# Shaping a nanobody against a DUF4174 protein

The target is a DUF4174 domain-containing protein from Sphingobacteriaceae, and the sequence used here may represent just one domain of it.

Target sequence: MKLFHLLIICFSLNVAIYAQNKDNREVILFYPNNKADIASKQLKILSADLAGLSERQIRIIRVVTNSKDFENYSPLKINPNLFTVVLVGKDGGQKFSSNEIITSAKLYDLIDQMPMRKQEMKGKN

The site combines helical residues of the target (K68, F70, E71, N72, S74 and P75) with nearby loops, notably the stretch from K77 to N81. The binder is a 121-residue nanobody, whose three variable loops, CDR1 to CDR3, sit on a framework.

Starting nanobody: QVQLVESGGGLVQAGGSLRLSCAASGFTGRIDSTWWYRQAPGKEREWVAAIVTDDGKTWYADSVKGRFTISRDNAKNTVYLQMNSLKPEDTAVYYCNVWEEGPGGQLKQYWGQGTQVTVSA

Predicted starting complex, target first:
């Protein structure tokens, strides 16, 4: 049953970060349990503009670093003791990381400067 | 064939020290980072320490900071976890977790079999 993990290095079945959501950009909020308040504040700030999130195809994901859920995000190489907001592009690449809360304006400025986003705006995405 | 072999676990009295090793072999891609986790009976597996291969950055869980030191020997492709001032609360199976970057930037994780650390009062 575990043979796939050993035999399928070439098949890349465990490439979670590389193969992540190509239809959506991801904003991942990492935090240990004792920093849940900062993560909630970040979520509230970004969620205040659902239209801006939807237009840019952004999903917001919360990952508690004190939990098993964090194990699959190690390649982002964030400090698990800190609140960290990470932007992952549609290509699965880490585009931005901050240990401080960011505004929607900051997030949108980062995204709107990306080549893929510029192309989307030309096609009236 | 990829192998990750943990060693160095055992029984030790409180206040004692152990040095865990995570020896990596058979990797064809670049080792990106190595992470130590531990799992005590009846508890969820938790992060302990990490080292990034390229720049040597290290991080430690608050519960072990100042007592544990992670390090890497590039010549032997081995990561160590030096555990000092051990407490009964450190009793767990310790796992190393290695991330490999392969062709096309693919990242794949590997887990060792685990090594038992038991700290007696």
């Amino acid at each position: 049953m575990k043979l796939f993990h050993l035999l399928i290095i070439c098949f890349s079945l465990n490439v979670a970060i590389y193969a992540q959501n190509k239809d959506n950009r991801e904003v991942i909020l990492f935090y240990p349990n004792n920093k849940a308040d900062i993560a909630s504040k970040q979520l509230k700030i970004l969620s205040a503009d659902l239209a801006g999130l939807s237009e840019r195809q952004i999903r917001i994901i919360r990952v508690v670093t004190n939990s098993k859920d964090f194990e699959n995000y190690s390649p982002l190489k964030i400090n698990p003791n800190l609140f960290t907001v990470v932007l992952v592009g549609k290509d699965g690449g880490q585009k931005f990381s901050s240990n401080e809360i960011i505004t929607s304006a900051k997030l949108y400025d980062l995204i709107d400067q990306m080549p893929m986003r510029k192309q989307e705006m030309k096609g009236k995405n | 064939q990829v192998q990750l072999v943990e060693s160095g676990g055992g029984l030790v009295q409180a206040g004692g020290s152990l040095r865990l090793s995570c020896a990596a072999s058979g990797f064809t891609g670049r080792i990106d980072s190595t992470w130590w986790y531990r799992q005590a009976p009846g508890k969820e597996r938790e992060w302990v320490a990490a080292i990034v291969t390229d720049d040597g950055k290290t991080w430690y869980a608050d519960s072990v900071k100042g007592r544990f030191t992670i390090s890497r020997d590039n010549a032997k492709n081995t990561v160590y976890l030096q555990m000092n001032s051990l407490k009964p609360e450190d009793t767990a199976v310790y796992y190393c977790n290695v991330w490999e970057e392969g062709p096309g930037g693919q990242l794949k994780q590997y887990w060792g079999q685990g090594t038992q650390v038991t700290v007696s009062a």

Numbering runs sequentially along each chain and follows no antibody scheme. All structures and binding outcomes here come from computation, not measurement. Each candidate carries edits to the binder and is compared with the baseline, the best design up to that point.

## The surface around target S74 and P75

The first candidate combines N97Y and L107F, both in CDR3, and is predicted to bind far more weakly. In the baseline, binder N97 only grazes target S74, while binder L107 rests against target P75. With both enlarged to aromatic rings, the complex can no longer be modelled reliably. Crowding is a possible cause, but neither edit can be blamed individually. The starting design remains the baseline.

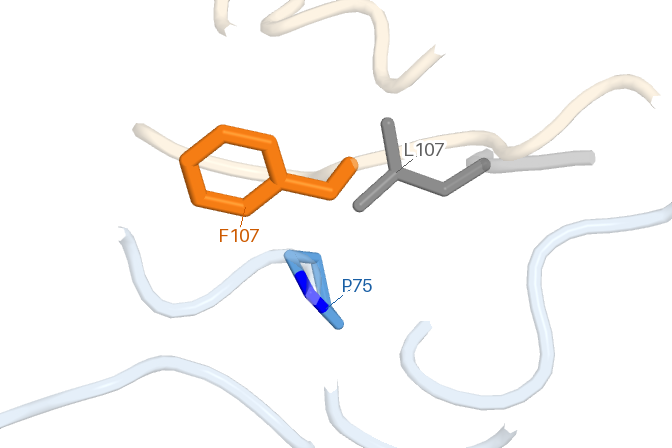
L107F beside target P75, with the old side chain in gray, the new one in orange and target residues in blue. In every panel, a dashed line is a polar contact in that particular model; the text goes by what most predictions agree on, which may be fewer bonds.

Next comes W35Q in CDR1, and its predicted effect is strongly negative. Binder W35 lies against target F70, S74 and P80, bridging helix and loop with its broad indole ring. The glutamine version yields no dependable binding geometry, plausibly because a slender, polar side chain cannot cover this largely nonpolar patch. Tryptophan stays.

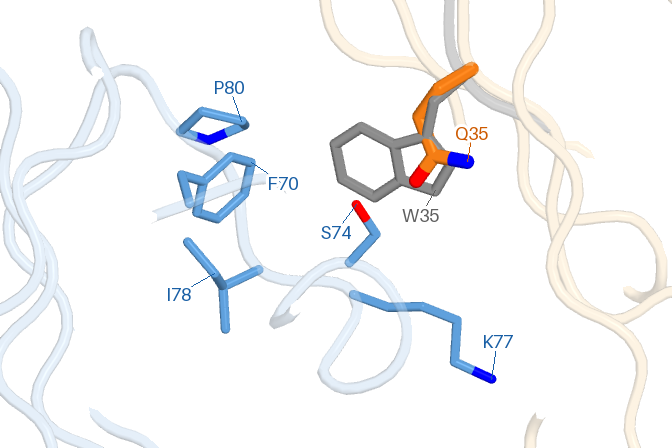
W35Q, laid onto the baseline pose, with target F70, S74, K77, I78 and P80.

Pairing W35F with V52D in CDR2 also gives much weaker predicted binding. Phenylalanine keeps a ring at position 35, though a smaller one with no hydrogen-bond donor, and aspartate puts a charge where binder V52 touches target K77. The model settles on no trustworthy arrangement, and the pair does not show whether phenylalanine alone would be tolerated. Both edits are dropped.

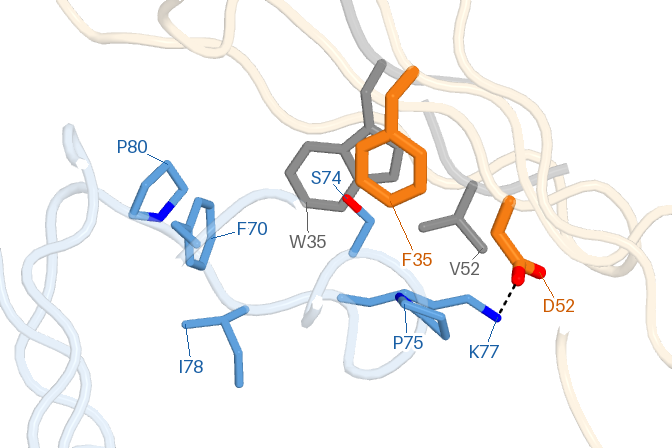
W35F and V52D with target F70, S74, P75, K77, I78 and P80.

## The outer part of CDR3

With K108Y, predicted binding is essentially unchanged. Neither lysine nor tyrosine makes lasting contact with the target from this position. The neighbouring binder Q109 loses its hydrogen bond to target N72, at no evident overall cost. The baseline keeps K108.

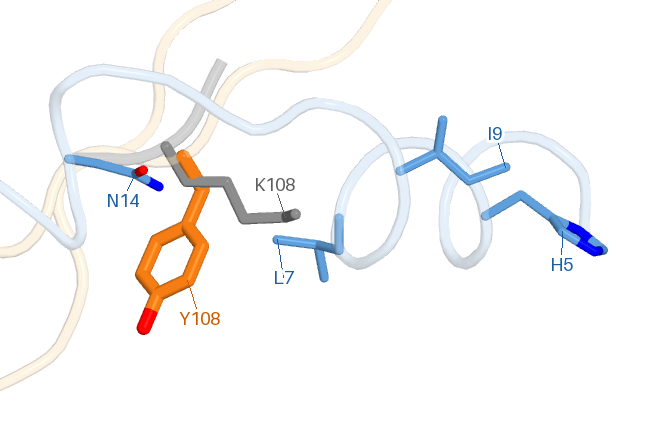
K108Y with target H5, L7, I9 and N14.

The predicted effect of G105K is likewise neutral. Replacing glycine adds bulk and a positive charge, but neither residue engages the target consistently, so the lysine presumably faces solvent. The edit is not kept.

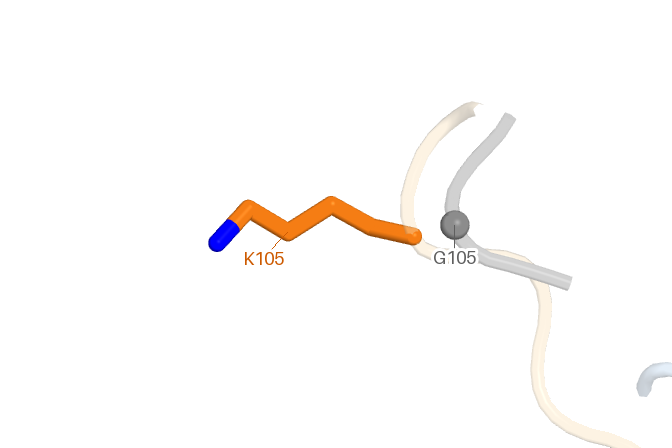
G105K, with no target residue near enough to be drawn.

## CDR2 and CDR3 along target N72 to K77

A candidate carrying V52N and D54S in CDR2 is predicted to bind much more weakly. In the baseline, binder V52 meets target K77 and binder D54 has no stable partner. After the edits, the binder's placement is uncertain. A lysine has a long hydrocarbon stem beneath its charged tip, and valine may suit that stem better than asparagine does, though D54S could also contribute. Neither edit is retained.

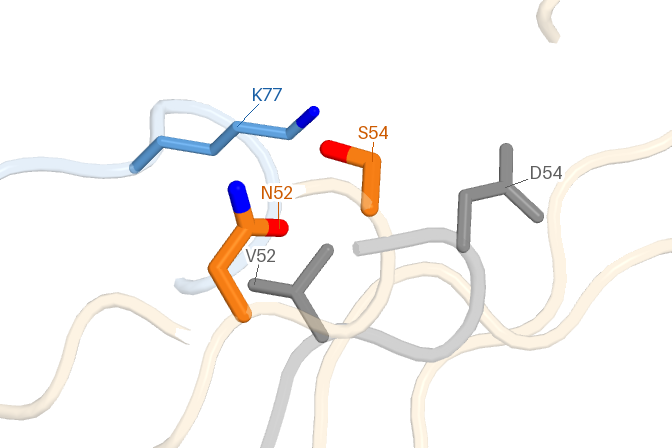
V52N and D54S near target K77.

For L107N, the predicted effect is sharply negative. Binder L107 supplies a nonpolar surface for the ring of target P75, and with asparagine there is no reliable model of the complex. Proline's side chain offers no hydrogen-bonding group, so a short polar amide is probably a poor partner for it. The baseline is unchanged.

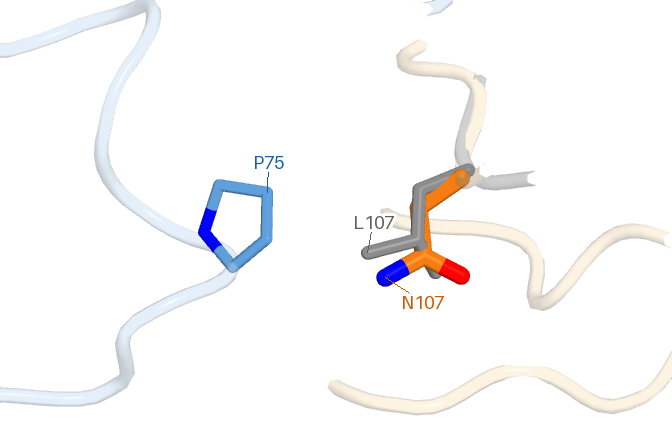
L107N, laid onto the baseline pose, beside target P75.

The CDR3 edit Q109K is predicted to bind more tightly. Binder Q109 hydrogen-bonds to target N72, and lysine preserves that bond while adding a positive charge. A close approach between like charges, binder R45 and target K68, also disappears in this model. The gain may reflect that relief or a better charge match near the acidic target E71, although no new salt bridge appears. This candidate becomes the baseline.

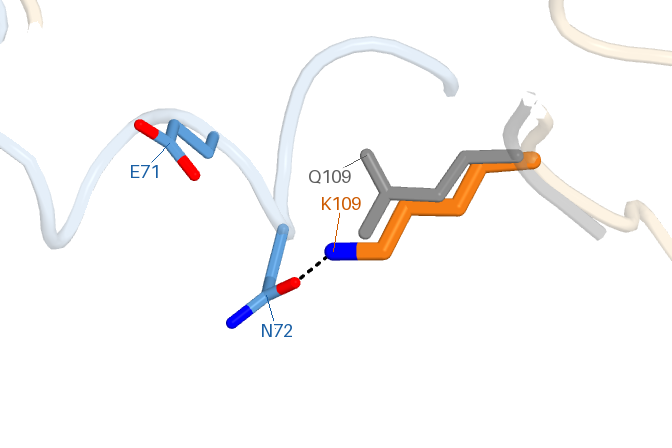
Q109K with target E71 and N72.

## Target K77 and its loop

R30V in CDR1 leaves predicted binding about where it was. Binder R30 holds a positive charge close to target K77, whereas valine makes no regular contact, and binder D54 now forms a salt bridge with that lysine. Both changes look favorable on paper, and the contacts do not explain the lack of benefit. R30 is retained.

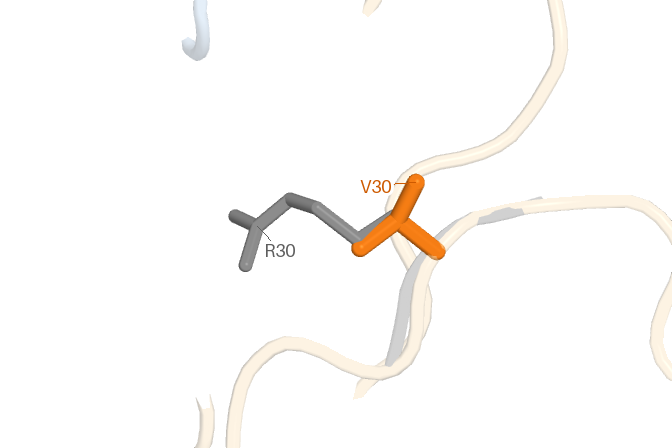
R30V, with the baseline binder laid onto the new pose and no target residue near enough to be drawn.

Making W59T in CDR2 has a large negative predicted effect. Binder W59 stretches along target K77, I78, N79 and P80, and with threonine the binder finds no convincing position. A small side chain probably cannot replace the wide, flat face that tryptophan presents to this loop. The edit is discarded.

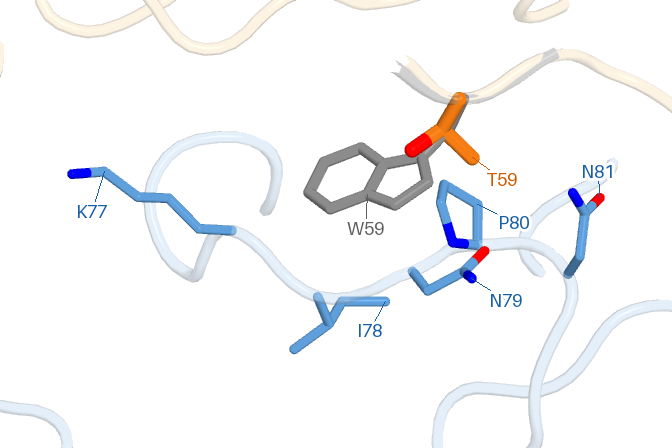
W59T, laid onto the baseline pose, with target K77, I78, N79, P80 and N81.

## CDR3 against target P75

The predicted effect of L107Y is positive. Tyrosine keeps the contact that leucine makes with target P75, and binder W99 gains a hydrogen bond to target S74. Aromatic faces often stack well against proline, which may account for the improvement. It also suggests that a ring at position 107 was not in itself the problem in the N97Y and L107F pair, although phenylalanine is never tested alone. Y107 joins K109 in the baseline.

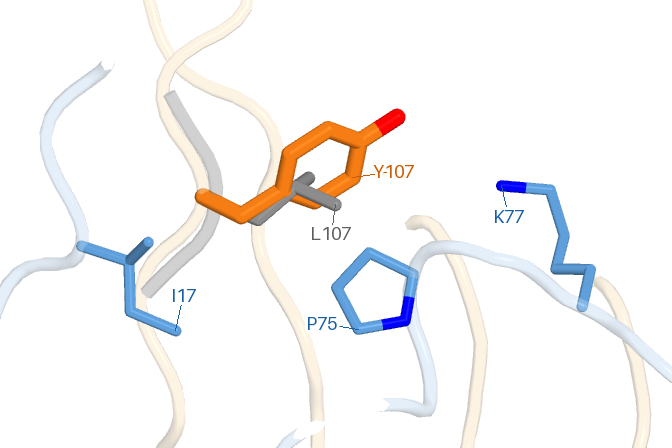
L107Y with target I17, P75 and K77, the baseline binder laid onto the new pose.

Q106Y together with Y107W is predicted to bind more weakly. Binder Q106 brushes target Y18 and A19, and tyrosine gives up even that light contact. Tryptophan at 107 still lies against target P75, so its extra bulk reaches no new partner. These small differences do not clearly explain the loss or assign it to either edit. The baseline keeps Q106 and Y107.

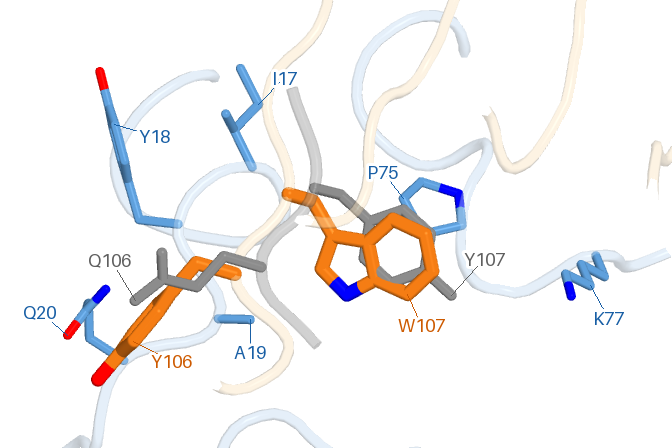
Y107W and Q106Y with target I17, Y18, A19, Q20, P75 and K77.

## CDR1 and CDR2 around target S74 and K77

Combining S33T in CDR1 with Y110H in CDR3 gives tighter predicted binding. Binder S33 has no persistent contact, whereas T33 hydrogen-bonds to target S74 and nestles against target K77. Threonine keeps serine's hydroxyl and adds a methyl group, a sensible combination for these two partners. Binder W35 also gains a hydrogen bond to target S74, while binder W99 loses its own.

Position 110 stays clear of the target with either side chain. The contacts therefore point toward T33, but the edits are not tested separately and the credit belongs to the pair. Both enter the baseline.

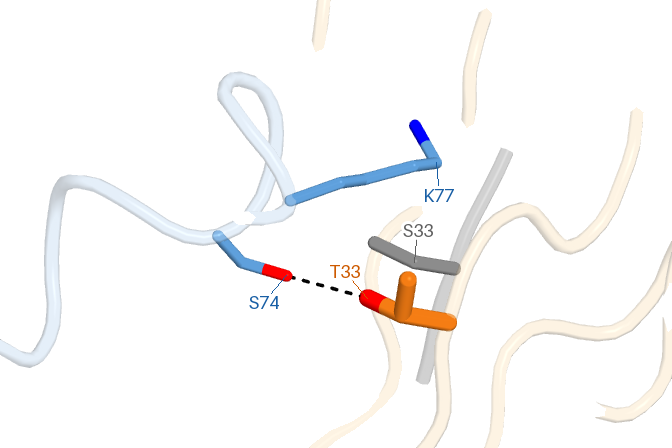
S33T with target S74 and K77.

Binding is predicted to weaken with D32G in CDR1. Binder D32 forms a salt bridge with target K77, which glycine cannot make. The loss spreads: binder T33 parts from target S74 and K77, and binder V52 also loses touch with that lysine. The aspartate thus seems to help organize its surroundings, and glycine may additionally loosen the loop. D32 stays.

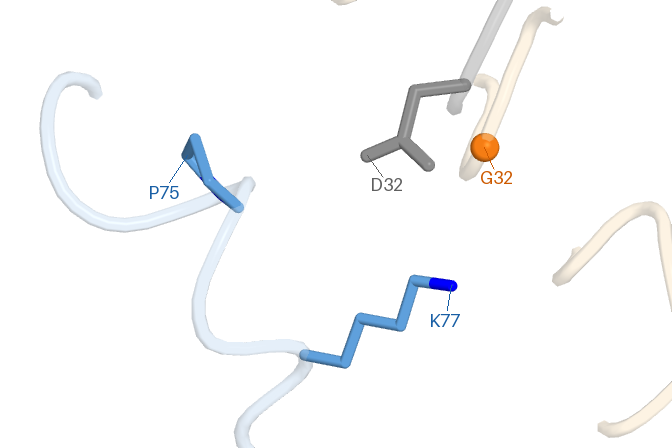
D32G with target P75 and K77.

V52D, now on its own, has a strongly negative predicted effect. The aspartate keeps valine's contact with target K77 and adds a salt bridge to it, as does binder D54. New hydrogen bonds link binder E44 to the backbone of target K68 and binder W99 to target S74. Meanwhile, binder T33 loses its hydrogen bond to target S74, and binder W59 comes away from target I78.

The added contacts make this look like an improvement, but a charge can be costly to strip of water, and binder D32, D52 and D54 may repel one another around a single lysine. This reading is an inference, consistent with the poor showing of every candidate that puts a polar residue at 52. Valine is kept.

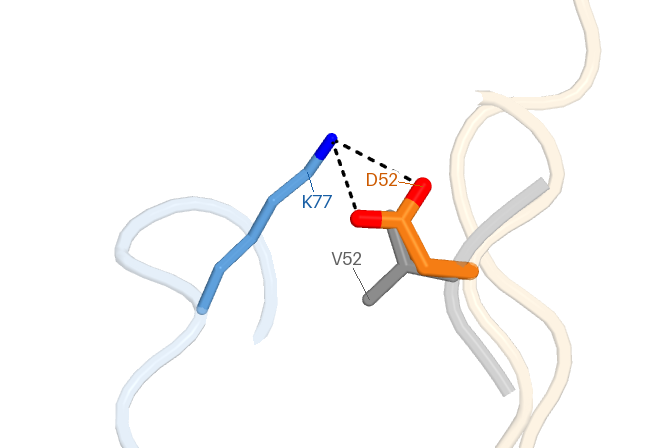
V52D beside target K77.

## What this target wants from a binder

The best design carries S33T, L107Y, Q109K and Y110H. It is predicted to bind far more tightly than the starting nanobody, and its interface is modelled with confidence. The approach of binder R45 to target K68 is present again, so its earlier disappearance is not a lasting benefit of Q109K.

Final nanobody: QVQLVESGGGLVQAGGSLRLSCAASGFTGRIDTTWWYRQAPGKEREWVAAIVTDDGKTWYADSVKGRFTISRDNAKNTVYLQMNSLKPEDTAVYYCNVWEEGPGGQYKKHWGQGTQVTVSA

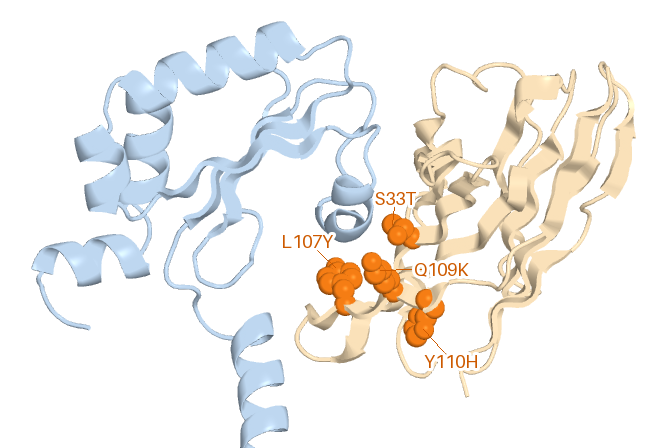
The final complex, with the target in pale blue, the binder in pale orange and side chains that differ from the start as orange spheres.

The predictions favor broad aromatic surfaces: binder W35 over target F70, S74 and P80, binder W59 along target K77 to P80, and binder Y107 against target P75. Around target K77, they favor an acidic partner at binder position 32 and a nonpolar valine at 52. Binder T33, introduced together with H110, links that lysine to target S74, and lysine is preferred to glutamine at binder position 109, facing target N72.

Several binder residues support the modelled interface without being tested by edits. W99 covers target N72, S74 and P75; Y37, R45 and W111 meet target E71; and W47 and Y60 hold the loop at target P80 and N81.

The predictions argue against small or polar replacements at binder positions 35, 59 and 107, against removing D32, and against adding a charge at 52, even when it forms a salt bridge. The edits tried at binder positions 30, 105 and 108 make little computed difference.